# A minibinder interface on dTDP-4-dehydrorhamnose 3,5-epimerase

The binder covers a mixed surface of bacterial dTDP-4-dehydrorhamnose 3,5-epimerase: proline-bearing loops, a strand offering hydrogen bonds, and a hydrophobic patch bordered by acidic side chains and a helical stretch near the C-terminus.

Target sequence: MKYTPTNIAGVTIIDIEPHRDHRGFFSRIFCADEFSERGLISDVSQTSICMNHTRGTVRGLHRQLPPHAEAKLVRCIRGAIADVAVDVRPESPTYGKHVMVELSAENHRGLFIPPYIAHGFQTLTDDTEVLYQISGPYVPDSEQNFRWNEPEFGIAWPLPVTVISEKDASWPLLDSGLTAAESAQP

Starting sequence of the 68-residue minibinder: SSALMKIVRGFGEEDRKKSDEELKADIAIALAEYKKIKAQPDTDENRGDLFVLKFYINRLLQILAARQ

Co-folded model of the target and the binder:
Amino acid sequence: MKYTPTNIAGVTIIDIEPHRDHRGFFSRIFCADEFSERGLISDVSQTSICMNHTRGTVRGLHRQLPPHAEAKLVRCIRGAIADVAVDVRPESPTYGKHVMVELSAENHRGLFIPPYIAHGFQTLTDDTEVLYQISGPYVPDSEQNFRWNEPEFGIAWPLPVTVISEKDASWPLLDSGLTAAESAQP
Amino acid sequence: SSALMKIVRGFGEEDRKKSDEELKADIAIALAEYKKIKAQPDTDENRGDLFVLKFYINRLLQILAARQ
């Protein structure tokens, strides 16, 4: 597989190297040995499908808090998504920066997201299916969440939002948390 | 302070072990530092520190909210 680093350390674009013949192709979409050689977390504990009916559906932004080292390999297996990783690691030189990568069934592209990176996506087609490979169990009490339109991140979503969960639509903006903290002072 | 900013820029793996009262105290300390730096000249370093302080306050508030 081809591994292309992004401007965010550890966030890695993964392209297939298909073996083609008259029937189509065969290609690896994950290789534990190649991931390990590149320092990418390769211990997959779960594989999940996320199905989305409507174009413009947004999910995210979410990360696990330390010490829960959840890594993700994200692929779109039907349709297309704009996949987003936001660097929210306080010690990172790219803190507050994001990458957006189109993942589709047609391009076969994957995005590897290391631990402690905030993740979300927008569907670019109807009936979109996203495949996750996750290292580590989901721990519901250890998330940090951000609103999809957080001004500090400056994410330019390609479409108007059509479908979003109540929770994802209502995560506090960073400035709202600052205001709430100020109001709680004696 | 340099000691506070070291904690703020850390992984924060101890934050979820703190009591509600400890988290509230840490938020108050971080907010005081935010206000102090906000009153200083608008430099790249100060903008970076303000951003990570805002993010840290948000993190501790979300830990508190999850305990409800």

All structures and effects on binding described here are computed, and none has been checked by experiment. Each trial modifies the best design so far and is compared with it.

## The target strand around Q144

On the first prediction, R59L would make binding about the same. In binder helix 4, R59 touches target L65 and Q144 but lies near the positive target R63. Leucine removes the like-charge pairing and keeps only the L65 contact, so gain and loss may cancel. The starting design stays.

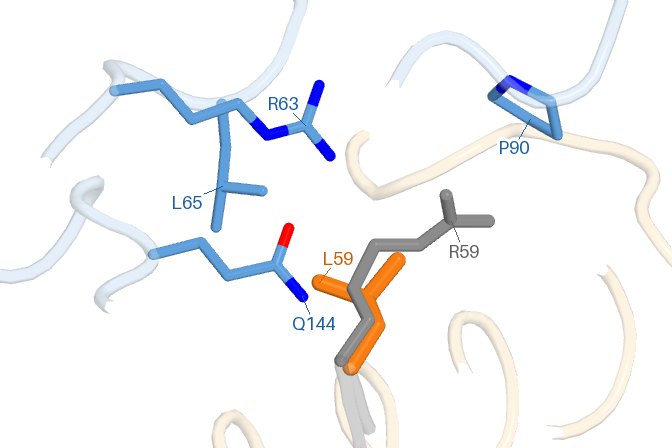
R59L beside target R63, L65 and Q144, with the old side chain gray, the new one orange and target residues blue. Each close-up shows one of several predicted models, with close polar atoms joined by dashes; the text goes by what most predictions agree on, which may be fewer bonds.

The G10N/R16H/R59H variant is predicted to bind about as strongly as the starting design. Position 10 in binder helix 1 loses a marginal contact with target P90 and E91. In helix 2, H16 keeps the hydrogen bond to the target D141 backbone but gives up target L65, H68 and S142, while binder H59 retains only target L65. These effects cannot be separated, and the changes are dropped.

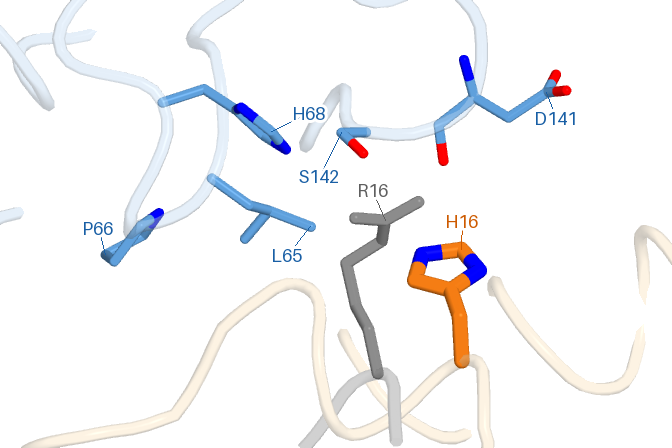
R16H with target L65, H68, D141 and S142.

N58I is computed to be highly unfavorable for binding. In helix 4, N58 hydrogen-bonds to target Q144 and rests against target L174. An isoleucine side chain cannot form that bond, which may matter in this particular design, but the variant cannot be placed reliably on the target, so the cause is uncertain. Asparagine stays.

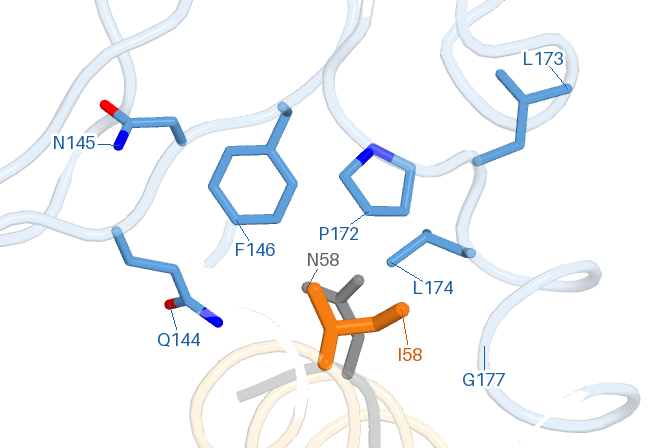
N58I with target Q144, P172 and L174.

According to the model, F55I would make binding stronger. The helix 4 phenylalanine meets target V88, Y95, F146 and L174. Isoleucine keeps all but V88, and its backbone gains a hydrogen bond to target Q144. A smaller hydrophobic side chain may let the helix settle better against the strand. F55I is carried forward.

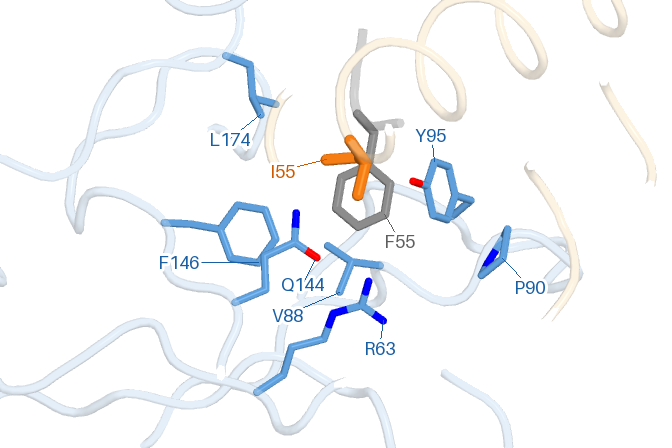
F55I among target V88, Y95, Q144, F146 and L174.

## The target loop from P90 to Y95

The F51D variant is expected to bind far less strongly than the best design so far. In helix 4, F51 covers target Y95, G96, E152 and F153. Aspartate reaches only Y95, and the binder shifts, bringing its D49 near the like-charged target E91. Losing a broad nonpolar contact while adding a negative charge to an acidic neighborhood probably explains the result. Phenylalanine stays.

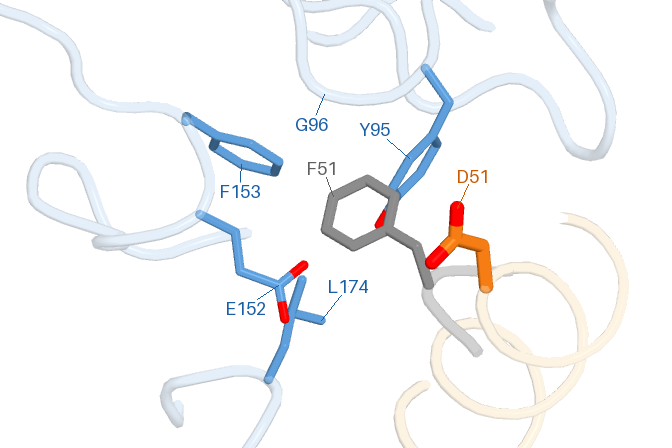
F51D with target Y95, G96, E152 and F153.

V52T is predicted to be favorable for binding. Valine in helix 4 touches target P90 and Y95, whereas threonine touches only P90, which binder F11 now also reaches. A similarly shaped but more polar side chain may suit the edge of the patch, although no new hydrogen bond accounts for the gain. V52T joins F55I.

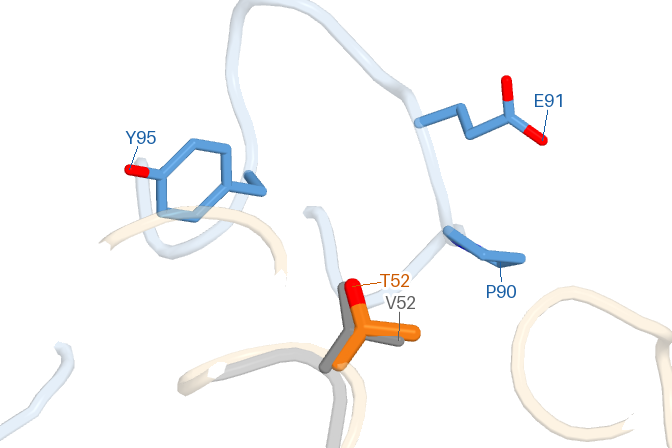
V52T beside target P90, E91 and Y95.

On this prediction, R9E would make binding weaker. R9 in binder helix 1 lies against target P90 and E91, while glutamate holds no lasting contact. The reversed charge is plausibly repelled by E91, and the change is discarded.

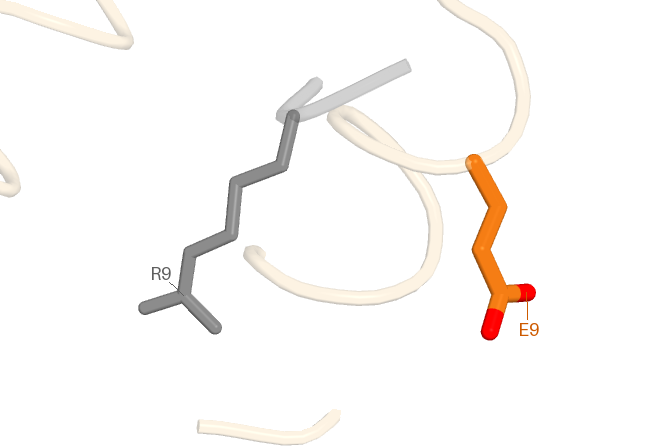
R9E, with the old binder laid onto the new pose and no target residue close enough to draw.

## The target's C-terminal region and its neighbors

The I27F variant is modeled as binding less strongly than the best design so far. In binder helix 3, I27 touches target A181, whereas phenylalanine meets target G177. Contacts of binder L31 with target E182 and binder K54 with target L174 are among those lost, suggesting that the ring disturbs the surrounding fit. Isoleucine stays.

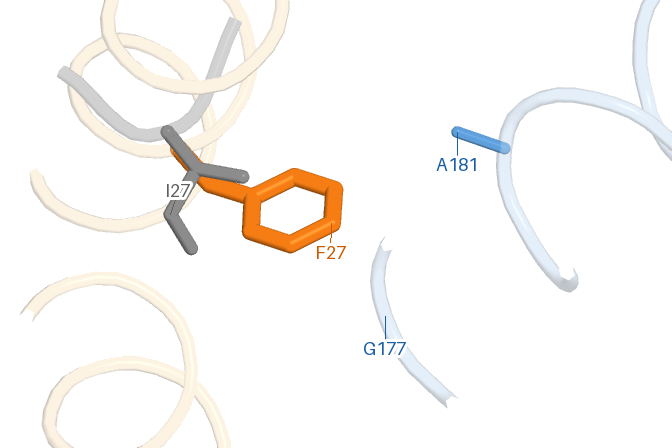
I27F with target G177 and A181.

I55V is unfavorable for predicted binding. Valine preserves the backbone hydrogen bond to target Q144 and the contacts with target F146 and L174, but misses target V88, which isoleucine reaches in the current design. The shorter side chain may fill the site less well in this setting, and it is not adopted here.

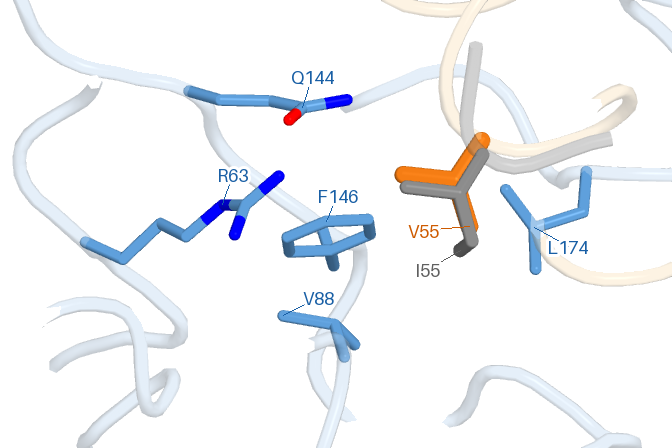
I55V among target V88, Q144, F146 and L174.

By the same modeling, K54Y would make binding much weaker. In helix 4, K54 forms salt bridges with target E152 and D175 while lying along target L174 and L178. Tyrosine lacks the charge to pair with those acids. This is the likely cause, though the variant has no dependable modeled position. Lysine stays.

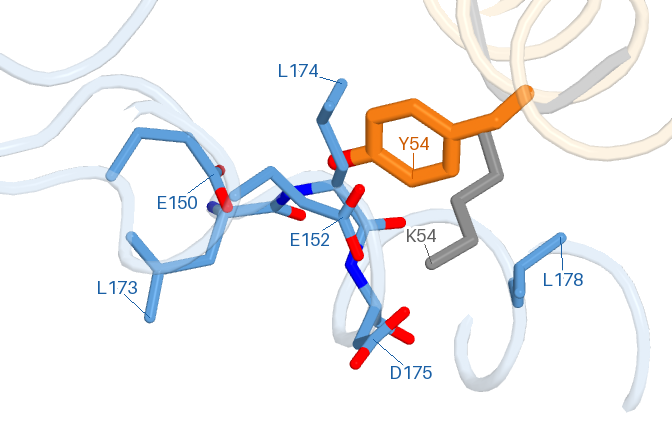
K54Y laid onto the earlier design's pose, with target E152, L174, D175 and L178.

The L31H/I55V/R59H variant is predicted to bind more strongly than the best design so far. In helix 3, H31 keeps leucine's contacts with target A181 and E182 and turns the contact with target Q185 into a hydrogen bond. Binder V55 again misses target V88. Binder H59 still touches target L65 and Q144, without arginine's full positive charge beside target R63. Elsewhere, binder V8 gains target P90 and binder E13 gains target P66 and H68, while binder R9 leaves its loop contacts.

All three changes are carried forward. Since I55V alone is predicted to weaken binding, the histidines or the combination presumably compensate, but no single change can be credited.

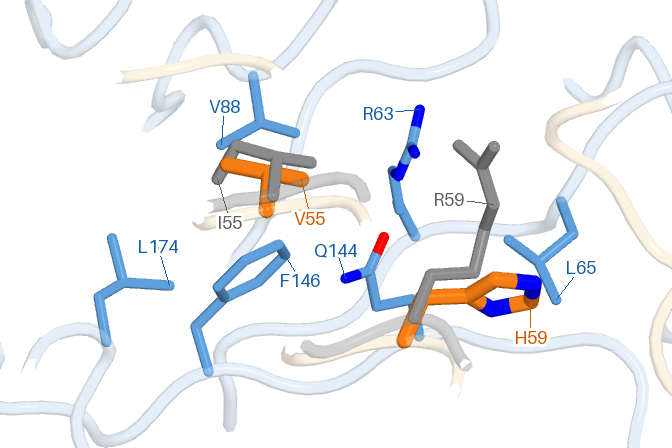
I55V and R59H with target R63, L65, V88, Q144, F146 and L174.

## Contacts along binder helices 2 and 4

E13Q/I57S/Q62H is computed to be highly unfavorable for binding. In helix 2, Q13 keeps glutamate's hydrogen bonds to target P66 and H68 but exchanges the one to target S142 for one to the target P140 backbone. In helix 4, S57 gives up target G177 and only grazes target L178, while H62 trades a hydrogen bond to the target N145 backbone for contact with target W171. Any of these could contribute, and the set is discarded.

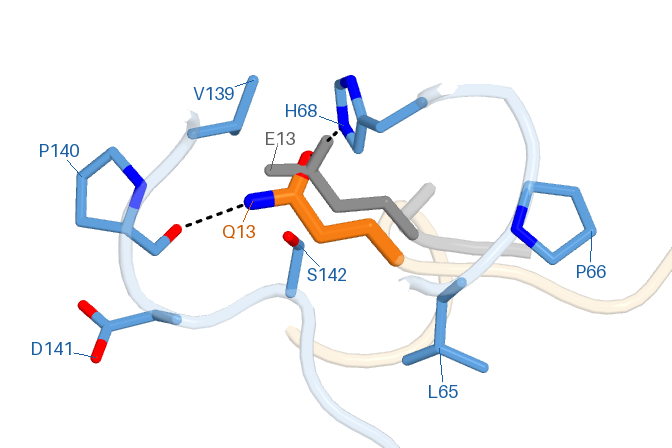
E13Q with target P66, H68, P140 and S142.

On this prediction, F51I would make binding much weaker. Isoleucine keeps target Y95 and G96 but loses target V88 and F153. Taken with F51D, this suggests that hydrophobicity alone is insufficient and that the site needs the reach of the ring. Phenylalanine stays.

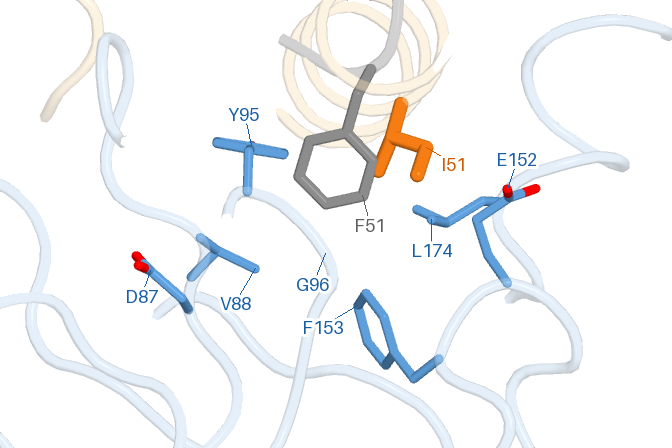
F51I among target V88, Y95, G96 and F153.

The K24R/R47K/N58H variant is expected to bind less strongly than the best design so far. Position 24 in helix 3 has no stable target contact with either side chain. In helix 4, K47 sits more firmly against target Y95 than arginine does. Binder H58 keeps asparagine's current contacts, the target P172 backbone and L174, and adds target F146 and hydrogen bonds to target Q144 and the N145 backbone. Binder V8 and H59 lose target P90 and Q144, respectively, but the contacts do not clearly explain the outcome. None of the changes is kept.

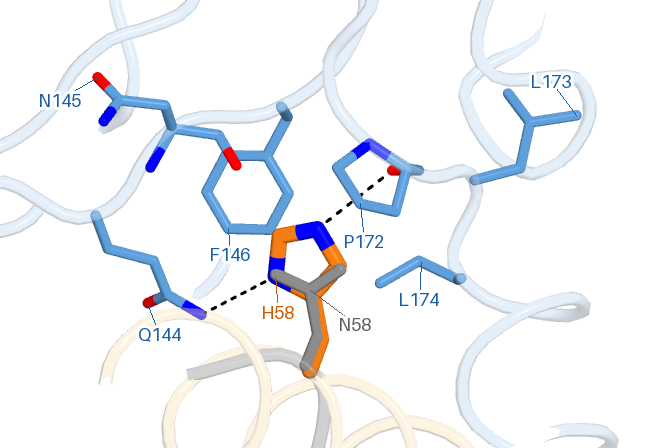
N58H with target Q144, N145, F146, P172 and L174.

N58I, tried again in the current design, is roughly neutral for predicted binding. Isoleucine loses the hydrogen bond to the target P172 backbone but nestles against target P172, L174 and G177, which may compensate. The contrast with its large penalty in the starting design suggests that tolerance here depends on the other binder residues. Asparagine stays.

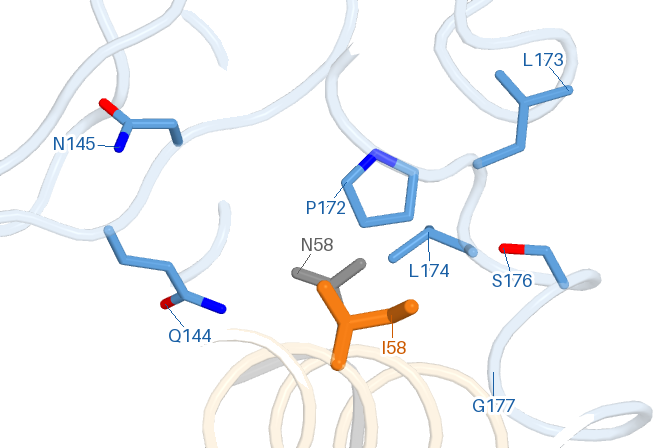
N58I with target P172, L174 and G177.

In the model, R16N would leave binding essentially unchanged. Arginine in helix 2 hydrogen-bonds to the backbones of target D141 and E143, whereas asparagine only brushes target L65. Those bonds may contribute little, perhaps because water can replace them. The change is not kept.

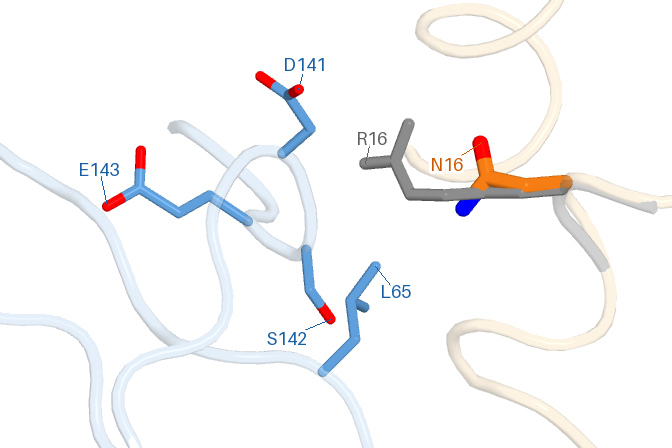
R16N with target L65, D141, S142 and E143.

## The interface as a whole

The best design overall differs from the start by L31H/V52T/F55V/R59H. It is predicted to bind far more strongly, and its interface is modeled with confidence.

Final sequence: SSALMKIVRGFGEEDRKKSDEELKADIAIAHAEYKKIKAQPDTDENRGDLFTLKVYINHLLQILAARQ

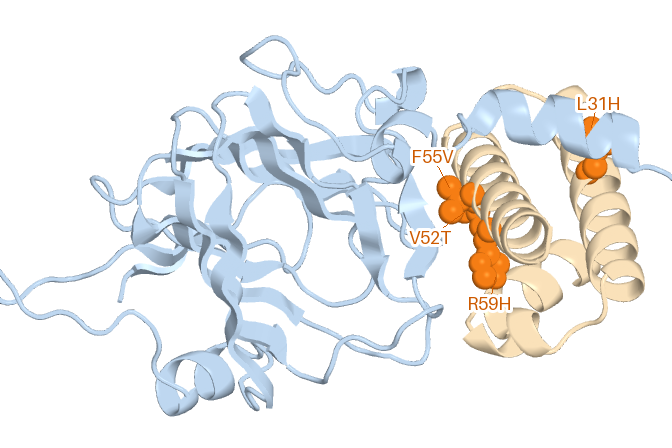
The final complex, with the target pale blue, the binder pale orange and side chains that differ from the start as orange spheres.

The predictions favor an interface carried by binder helix 4, with phenylalanine at 51 spanning the hydrophobic patch and lysine at 54 pairing with target E152 and D175. They prefer threonine to valine at 52, and a branched aliphatic residue at 55: isoleucine, or valine when accompanied by histidines at 31 and 59. In that combination, H31 hydrogen-bonds to target Q185 and H59 avoids a like charge near target R63. Asparagine is the safest choice at binder position 58. Binder E13, I57 and Q62 are best kept, although their individual roles are unresolved, while position 16 tolerates a smaller polar residue.

The predictions argue against acidic residues at binder positions 9 and 51, a bulky ring at 27, and loss of either the ring at 51 or the charge at 54. They also show that additional hydrogen bonds need not strengthen modeled binding, and that a change must be judged within the design that carries it.